# Fitting a nanobody to an archaeal manganese transport regulator

The site on this archaeal manganese transport regulator posed a mixed chemical problem. A small hydrophobic patch lay among charged helices and loops, so a binder had to cover nonpolar surface while leaving polar groups with partners or access to water. All structures and outcomes here were computed, and none was measured experimentally.

Target sequence: MTTQTREDYLRALYILDEEKGMLKSSDVAAYLRVSKPSVSEMARHLAGEGLVKSAPYSKLAFTPKGKRIAAKLTSKHRIIELFLKRVLKRSDAFIHEEAHRLEHAFSDESVQRLRKMLGNPKTDPHGKPIPQ

Starting nanobody: EVQLVESGGGLVKPGGSLRLSCAASGRTFIIYTMAWFRQAPGKEREFVSAINVVGSTYYADSVKGRFTISRDNAKNSLYLQMNSLRAEDTAVYYCAASSNFFLLSKASYYAYWGQGTLVTVSS

Modelled complex:
């Protein structure tokens, strides 16, 4: 399992938890464009890392550790979206896709420097909170 | 990239119903948030409704309770069922797509657009 694939799953779980208040395996599969067996396999790996646990009716739940890690990855994505919008003047229609590509390339230190340069923003270009 | 083609527009009396369709070309339809926008003559394009990849929906207040958005991923199609039509619903209706998961009502968030289908609500 690649680091990028693991990060994509964790951020997807965070987004779905934020939007729906629950983590159904079918929603994860739809969001990531993968099969439900692939979601089950990844959930088993993340559970082995202490990041998620099973919940009734084929749902998942974050552990506190898992939510902290997923929040950090989501913060990184949202900071990069602001950089693309405010500094590079990228169109709203494309910032999400480009931020997704860039989030795997930027180091945590570089993103922290971007956050500071942007004035420690509280919300992203879509009005979503940026996790601390 | 996706190409979008709307159909189903036409003339209908007030109180009537009409169903719009949007056919998408390409296997990537299921990854997009899909939306309907409309533009009446002399007015700015306005948001009507959106549906994301997990089936969550959002409606403009002016159409809530009268319009229903749906998608059929097997047919690469987006639909808008319009009931209880009013004169103010007269507009060109556009299908739009965004790679963003969120149900965004601002047209600038949508990268792909159809050519539009005219709906006229008149006696």
């Amino acid at each position: 399992m690649t680091t990028q694939t693991r990060e994509d799953y964790l951020r997807a779980l965070y987004i779905l938890d934020e939007e729906k208040g629950m983590l159904k395996s079918s929603d994860v599969a739809a969001y990531l464009r993968v099969s439900k067996p692939s979601v089950s396999e990844m959930a088993r790996h993340l559970a082995g890392e202490g990041l998620v646990k099973s919940a009734p009716y084929s749902k998942l739940a974050f552990t506190p550790k898992g939510k902290r890690i997923a929040a950090k990855l989501t913060s990184k994505h949202r900071i990069i979206e602001l950089f693309l919008k405010r500094v590079l003047k990228r169109s709203d229609a494309f910032i999400h896709e480009e931020a997704h590509r860039l989030e795997h390339a930027f180091s945590d230190e570089s993103v922290q420097r971007l956050r500071k340069m942007l004035g420690n923003p509280k919300t992203d270009p879509h009005g979503k909170p940026i996790p601390q | 990239e996706v190409q979008l083609v709307e159909s189903g527009g036409g003339l209908v009396k007030p109180g009537g119903s009409l169903r719009l369709s949007c056919a998408a070309s390409g296997r990537t339809f299921i990854i997009y948030t899909m939306a309907w926008f409309r533009q009446a003559p002399g007015k700015e394009r306005e948001f009507v409704s959106a549906i994301n990849v997990v089936g969550s929906t959002y409606y403009a207040d002016s159409v809530k309770g009268r319009f229903t958005i749906s998608r059929d991923n097997a047919k690469n199609s987006l639909y808008l069922q319009m009931n209880s039509l009013r004169a103010e619903d007269t507009a060109v209706y556009y299908c739009a797509a965004s790679s963003n998961f969120f149900l965004l009502s601002k047209a600038s968030y949508y990268a792909y657009w159809g050519q539009g289908t005219l709906v006229t609500v008149s006696s």

Numbering is sequential along each chain and follows no antibody scheme. Of the nanobody's binding loops, CDR3 initially made most of the contacts, with F101 and F102 against target I15, and N100, L104 and Y109 around target H126. Each step edited the best nanobody so far, called the parent sequence.

## The aromatic pair in CDR3

Step 1 combined F101Y and F102W, and the modelled interface improved. Y101 kept the phenylalanine's contacts with target I15, L16, E19 and Y31. W102 still lay against target I15 and K128 but also reached H126. The broader indole may have covered more surface, although neither edit was tested alone. Both were carried forward.

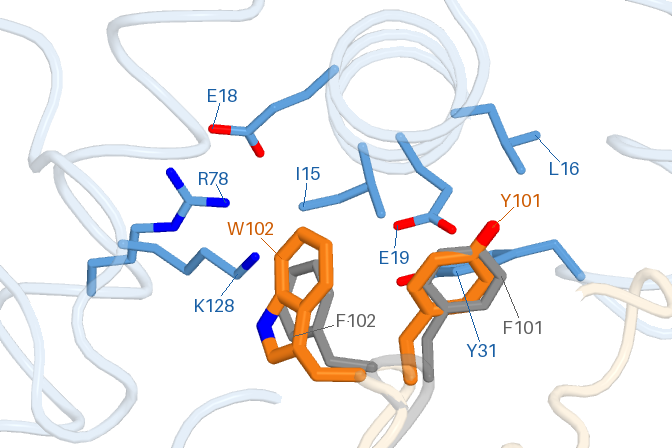
F101Y and F102W near target I15, E19, Y31 and K128, with old side chains gray, new ones orange and target residues blue. Only one of the repeated predictions is pictured each time, with dashes for its possible hydrogen bonds; the description keeps to bonds found in a majority of the models.

Step 2 paired F29N in CDR1 with the reversal Y101F, and the predicted effect was strongly positive. F29 had only grazed target E97, whereas N29 made a backbone hydrogen bond with target R33. Position 101 kept the same neighbours. A better-seated CDR1 was a plausible, unproven explanation, and both edits entered the parent sequence.

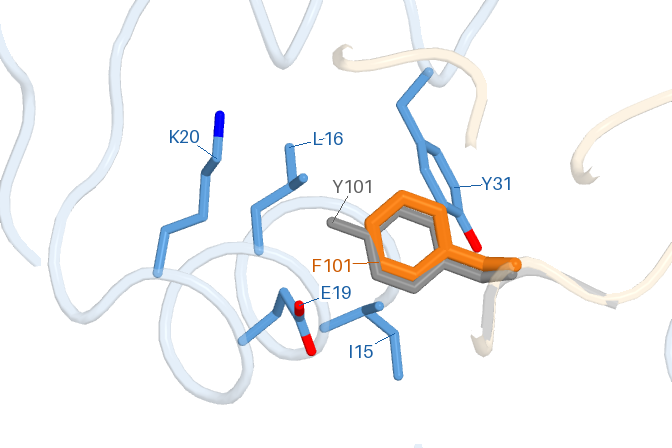
Y101F among target I15, L16, E19 and Y31.

## Around target H126 and D92

Step 3 introduced N29S, N100Y and Y109F, which together were expected to hurt. S29 preserved the backbone bond with target R33, and F109 stayed against target D92 and H126. Y100 kept the hydrogen bond to target H126 and added contact with H96. Despite some new packing elsewhere, binder W102 left target H126, and binder S108 lost its hydrogen bond to target D92. The edits were dropped.

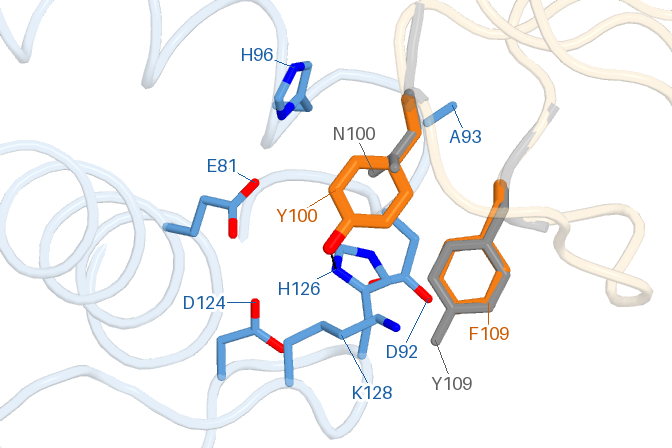
N100Y and Y109F beside target D92, H96 and H126.

Step 4 made only N29S and Y109F, and predicted binding was essentially unchanged. Both positions held their contacts, though binder W102 slipped off target E19. The comparison implicated N100Y in the previous decline, perhaps because a large ring there displaced its neighbours. The parent sequence was retained.

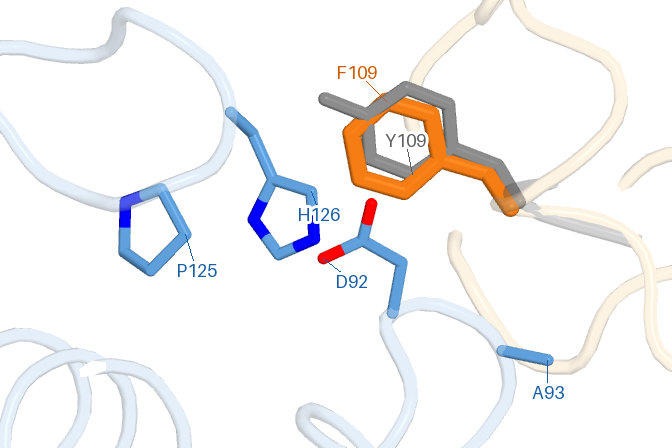
Y109F beside target D92, P125 and H126.

In step 5, R27H, N100T and Y112N left the modelled interaction about as strong as before. H27 in CDR1 gave up a salt bridge to target E97, T100 touched target H126 without hydrogen bonding, and N112 in CDR3 lost faint contacts with target F94 and E97. These interactions seemed dispensable, unless the edits offset one another. None was kept.

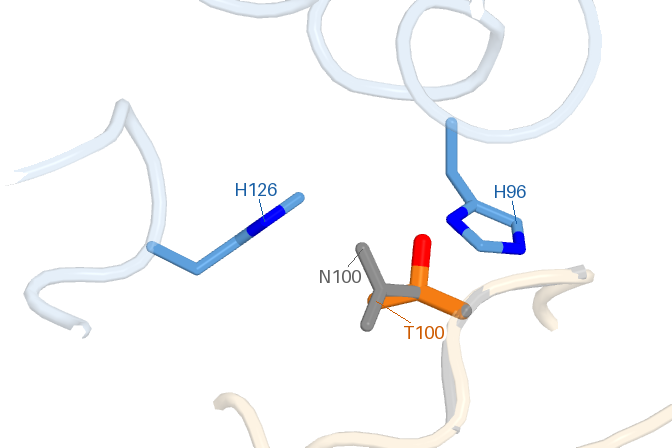
N100T next to target H96 and H126.

Step 6, S108I with Y109L, was predicted to weaken binding. S108 had hydrogen bonded to target D92 and paired its backbone with that of target A93, while isoleucine scarcely reached either. L109 kept contact with target D92 but lost H126. Aliphatic side chains probably suited this polar stretch poorly, and the parent sequence stood.

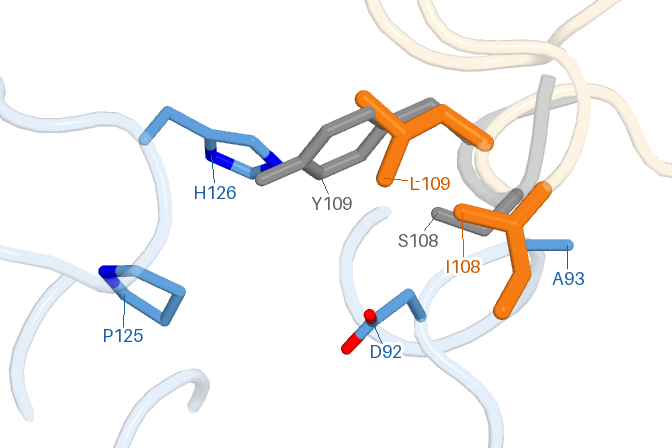
S108I and Y109L near target D92, A93 and H126.

## The central rings and their flanks

With Y32G, W102G and L104S in step 7, the modelled interface deteriorated. Y32 in CDR1 had rested on target Y31 and bonded to its backbone, whereas G32 merely brushed target R33. G102 lost the tryptophan's contacts with target I15, E19, H126 and K128, and S104 let go of target H126. Lost packing was the likely cost, though it could not be apportioned, and all three edits were discarded.

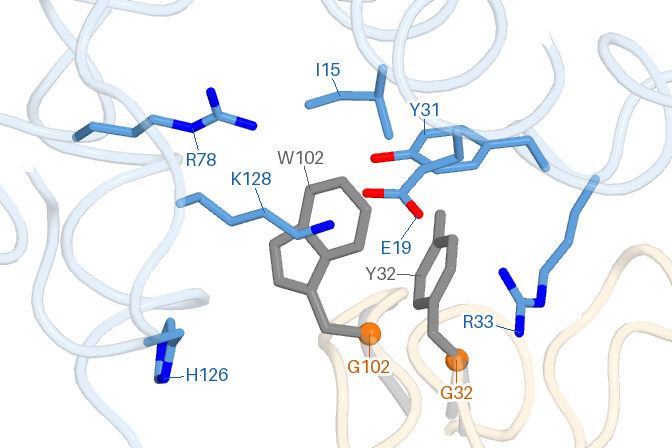
W102G and Y32G with target I15, E19, Y31, R33 and H126.

Step 8 tried W102Y and Y112V, with a negative predicted effect. Y102 reached the same target residues as tryptophan and added a hydrogen bond to target R78. V112 lost only marginal contacts, and binder N100 stopped packing against target H126. The contacts did not clearly explain the decline, but an extra hydrogen bond evidently guaranteed no gain. Neither edit was kept.

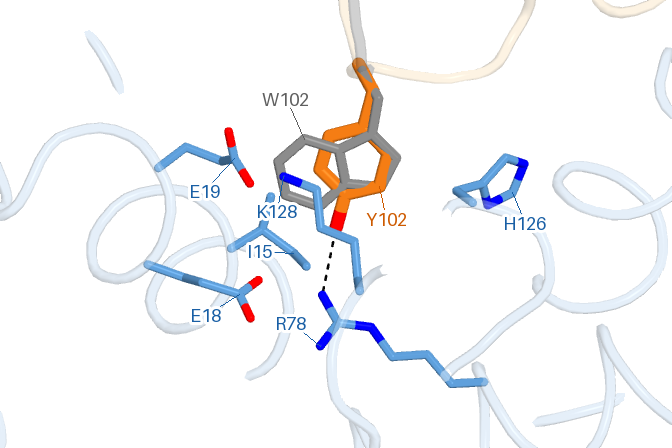
W102Y among target I15, E19, R78, H126 and K128.

Step 9 brought V53Y and L104H, and the modelled interaction got much weaker. In CDR2, Y53 extended valine's contact with target A30 to R33. H104 hardly met target H126, where leucine had packed, and binder N100 lost its packing there too. Either an oversized ring at 53 or a polar one at 104 could have been responsible. The parent sequence stayed in place.

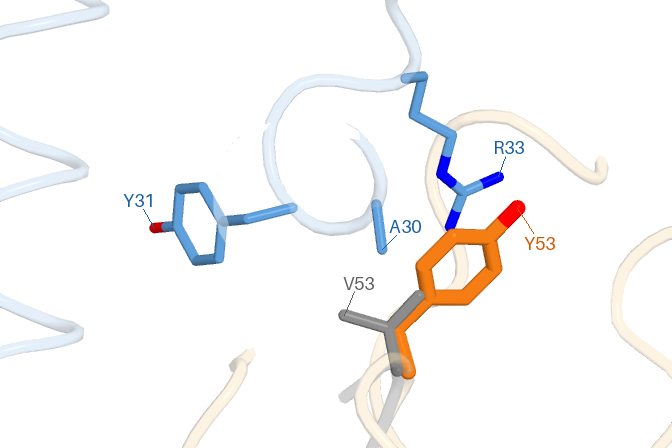
V53Y beside target A30, Y31 and R33.

The edits of step 10, R27E and S99V, were expected to hurt. Reversing the charge at 27 removed the salt bridge to target E97, while position 99 in CDR3 remained only loosely in touch with target A93, H96 and E97. Because step 5 had lost that bridge without apparent cost, repulsion from glutamate or strain from the branched valine seemed likelier causes. Both edits were set aside.

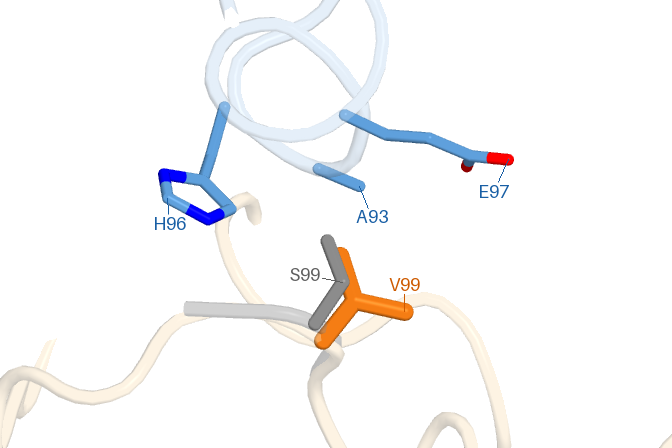
S99V near target A93, H96 and E97.

## CDR2 and the acidic patches

Step 11 combined V53I, F101Y and S108K and was predicted to strengthen binding. I53 reached target R33 as well as A30. Y101 kept its packing and now hydrogen bonded to target E19, as did binder N52. K108 replaced serine's hydrogen bond to target D92 with a salt bridge and preserved the backbone pairing with A93, despite approaching the positive target K85. Better partners for the target's acids may have contributed, but no edit was isolated. All three joined the parent sequence.

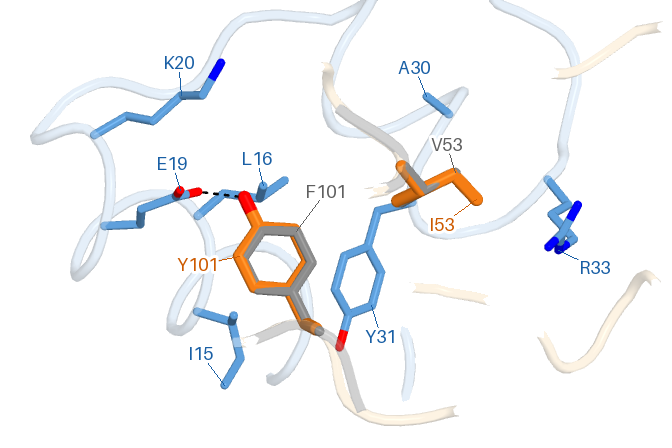
F101Y and V53I with target I15, E19, A30, Y31 and R33.

For N52K and K108N in step 12, the predicted effect was roughly neutral. K52 turned a hydrogen bond to target E19 into a salt bridge, while N108 made the opposite trade at target D92 and lost the backbone pairing with A93. Gains and losses may have cancelled, and the parent sequence was unchanged.

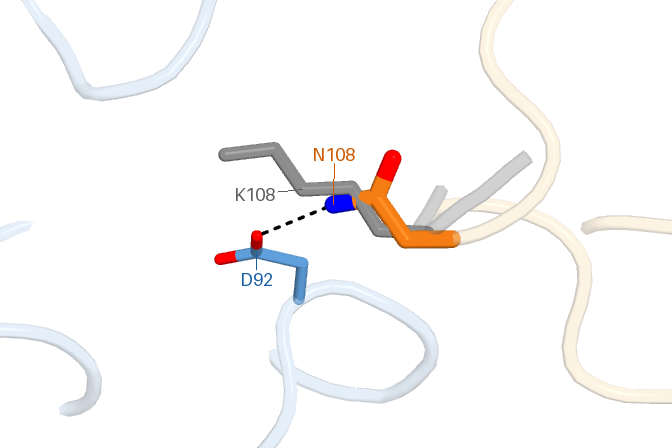
K108N beside target D92.

Step 13 made V54G and Y109F, and the modelled interface deteriorated sharply. G54 abandoned valine's packing on target D27 and only skimmed target K20. F109 kept its ring contacts but lacked the hydroxyl to bond with the backbone of target P125. Y109F had been tolerated in step 4, which cast suspicion on glycine, but that earlier parent sequence had no P125 bond to lose. Neither edit was adopted.

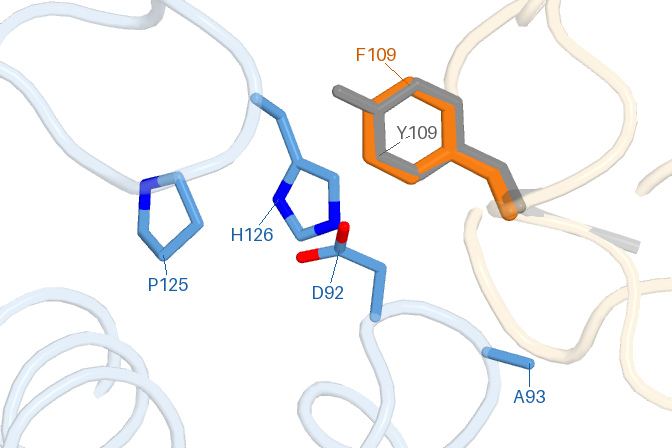
Y109F near target D92, A93, P125 and H126.

In step 14, N29S, V54R and W102G were predicted to weaken binding greatly. The variant could not be placed reliably on the target, so its contacts were unknown. Previously, V54 had met target D27, and W102 had covered target I15, E18, E19 and K128. Since N29S had been tolerated earlier, disrupting these contacts was the likelier cause. The edits were discarded.

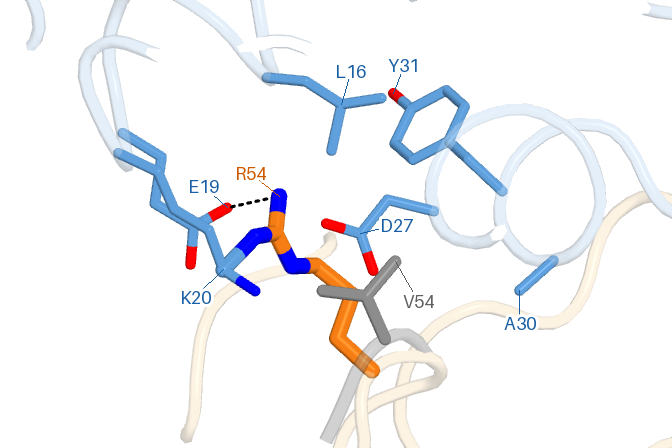
V54R near target E19, K20, D27 and Y31.

Step 15 paired N100Q with K108Y, and the predicted effect was strongly negative. Again, no trustworthy arrangement of the complex emerged. N100 had touched target H96 and bonded to H126, a geometry that the longer glutamine might have missed, and tyrosine could not reproduce lysine's salt bridge with target D92. The parent sequence was kept.

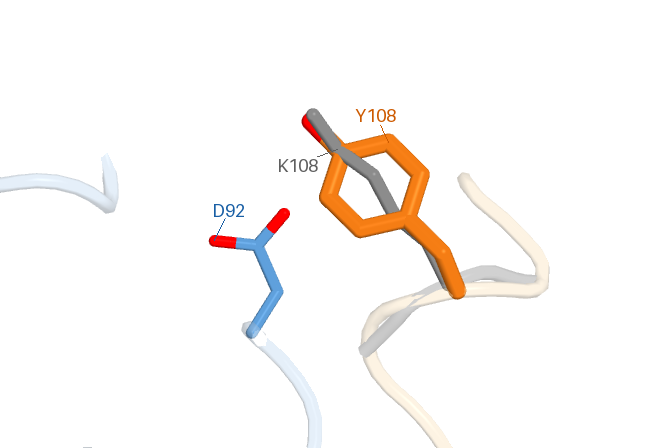
K108Y beside target D92, with the variant laid onto the parent sequence's pose.

## The whole interface

The best design came from step 11 and differed from the start by F29N, V53I, F101Y, F102W and S108K. Its modelled interaction was far stronger than the starting one, although the predicted interface carried only moderate confidence.

Final nanobody: EVQLVESGGGLVKPGGSLRLSCAASGRTNIIYTMAWFRQAPGKEREFVSAINIVGSTYYADSVKGRFTISRDNAKNSLYLQMNSLRAEDTAVYYCAASSNYWLLSKAKYYAYWGQGTLVTVSS

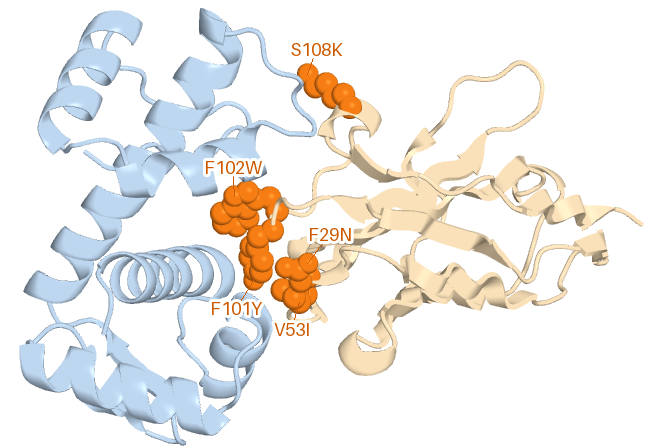
The final complex, with the target pale blue, the binder pale orange and side chains that differ from the start as orange spheres.

The predictions favored an aromatic centre over target I15, L16 and Y31, with tyrosine or phenylalanine at binder position 101, tryptophan at 102 and tyrosine at 32. Around target H126, they favored a compact polar residue at 100, leucine at 104 and an aromatic ring at 109, most safely tyrosine. Target D92 was best matched by lysine or a small hydrogen-bonding residue at 108, and target E19 by nearby hydrogen-bond donors. Modest aliphatic side chains suited binder positions 53 and 54, and a small polar one suited 29.

Because edits came in groups, the warnings were less certain for any single position. The predictions generally disfavored glycine in place of packing side chains, added bulk at 100, a large ring at 53, polar residues at 104, hydrophobic ones at 108 and an acid facing target E97.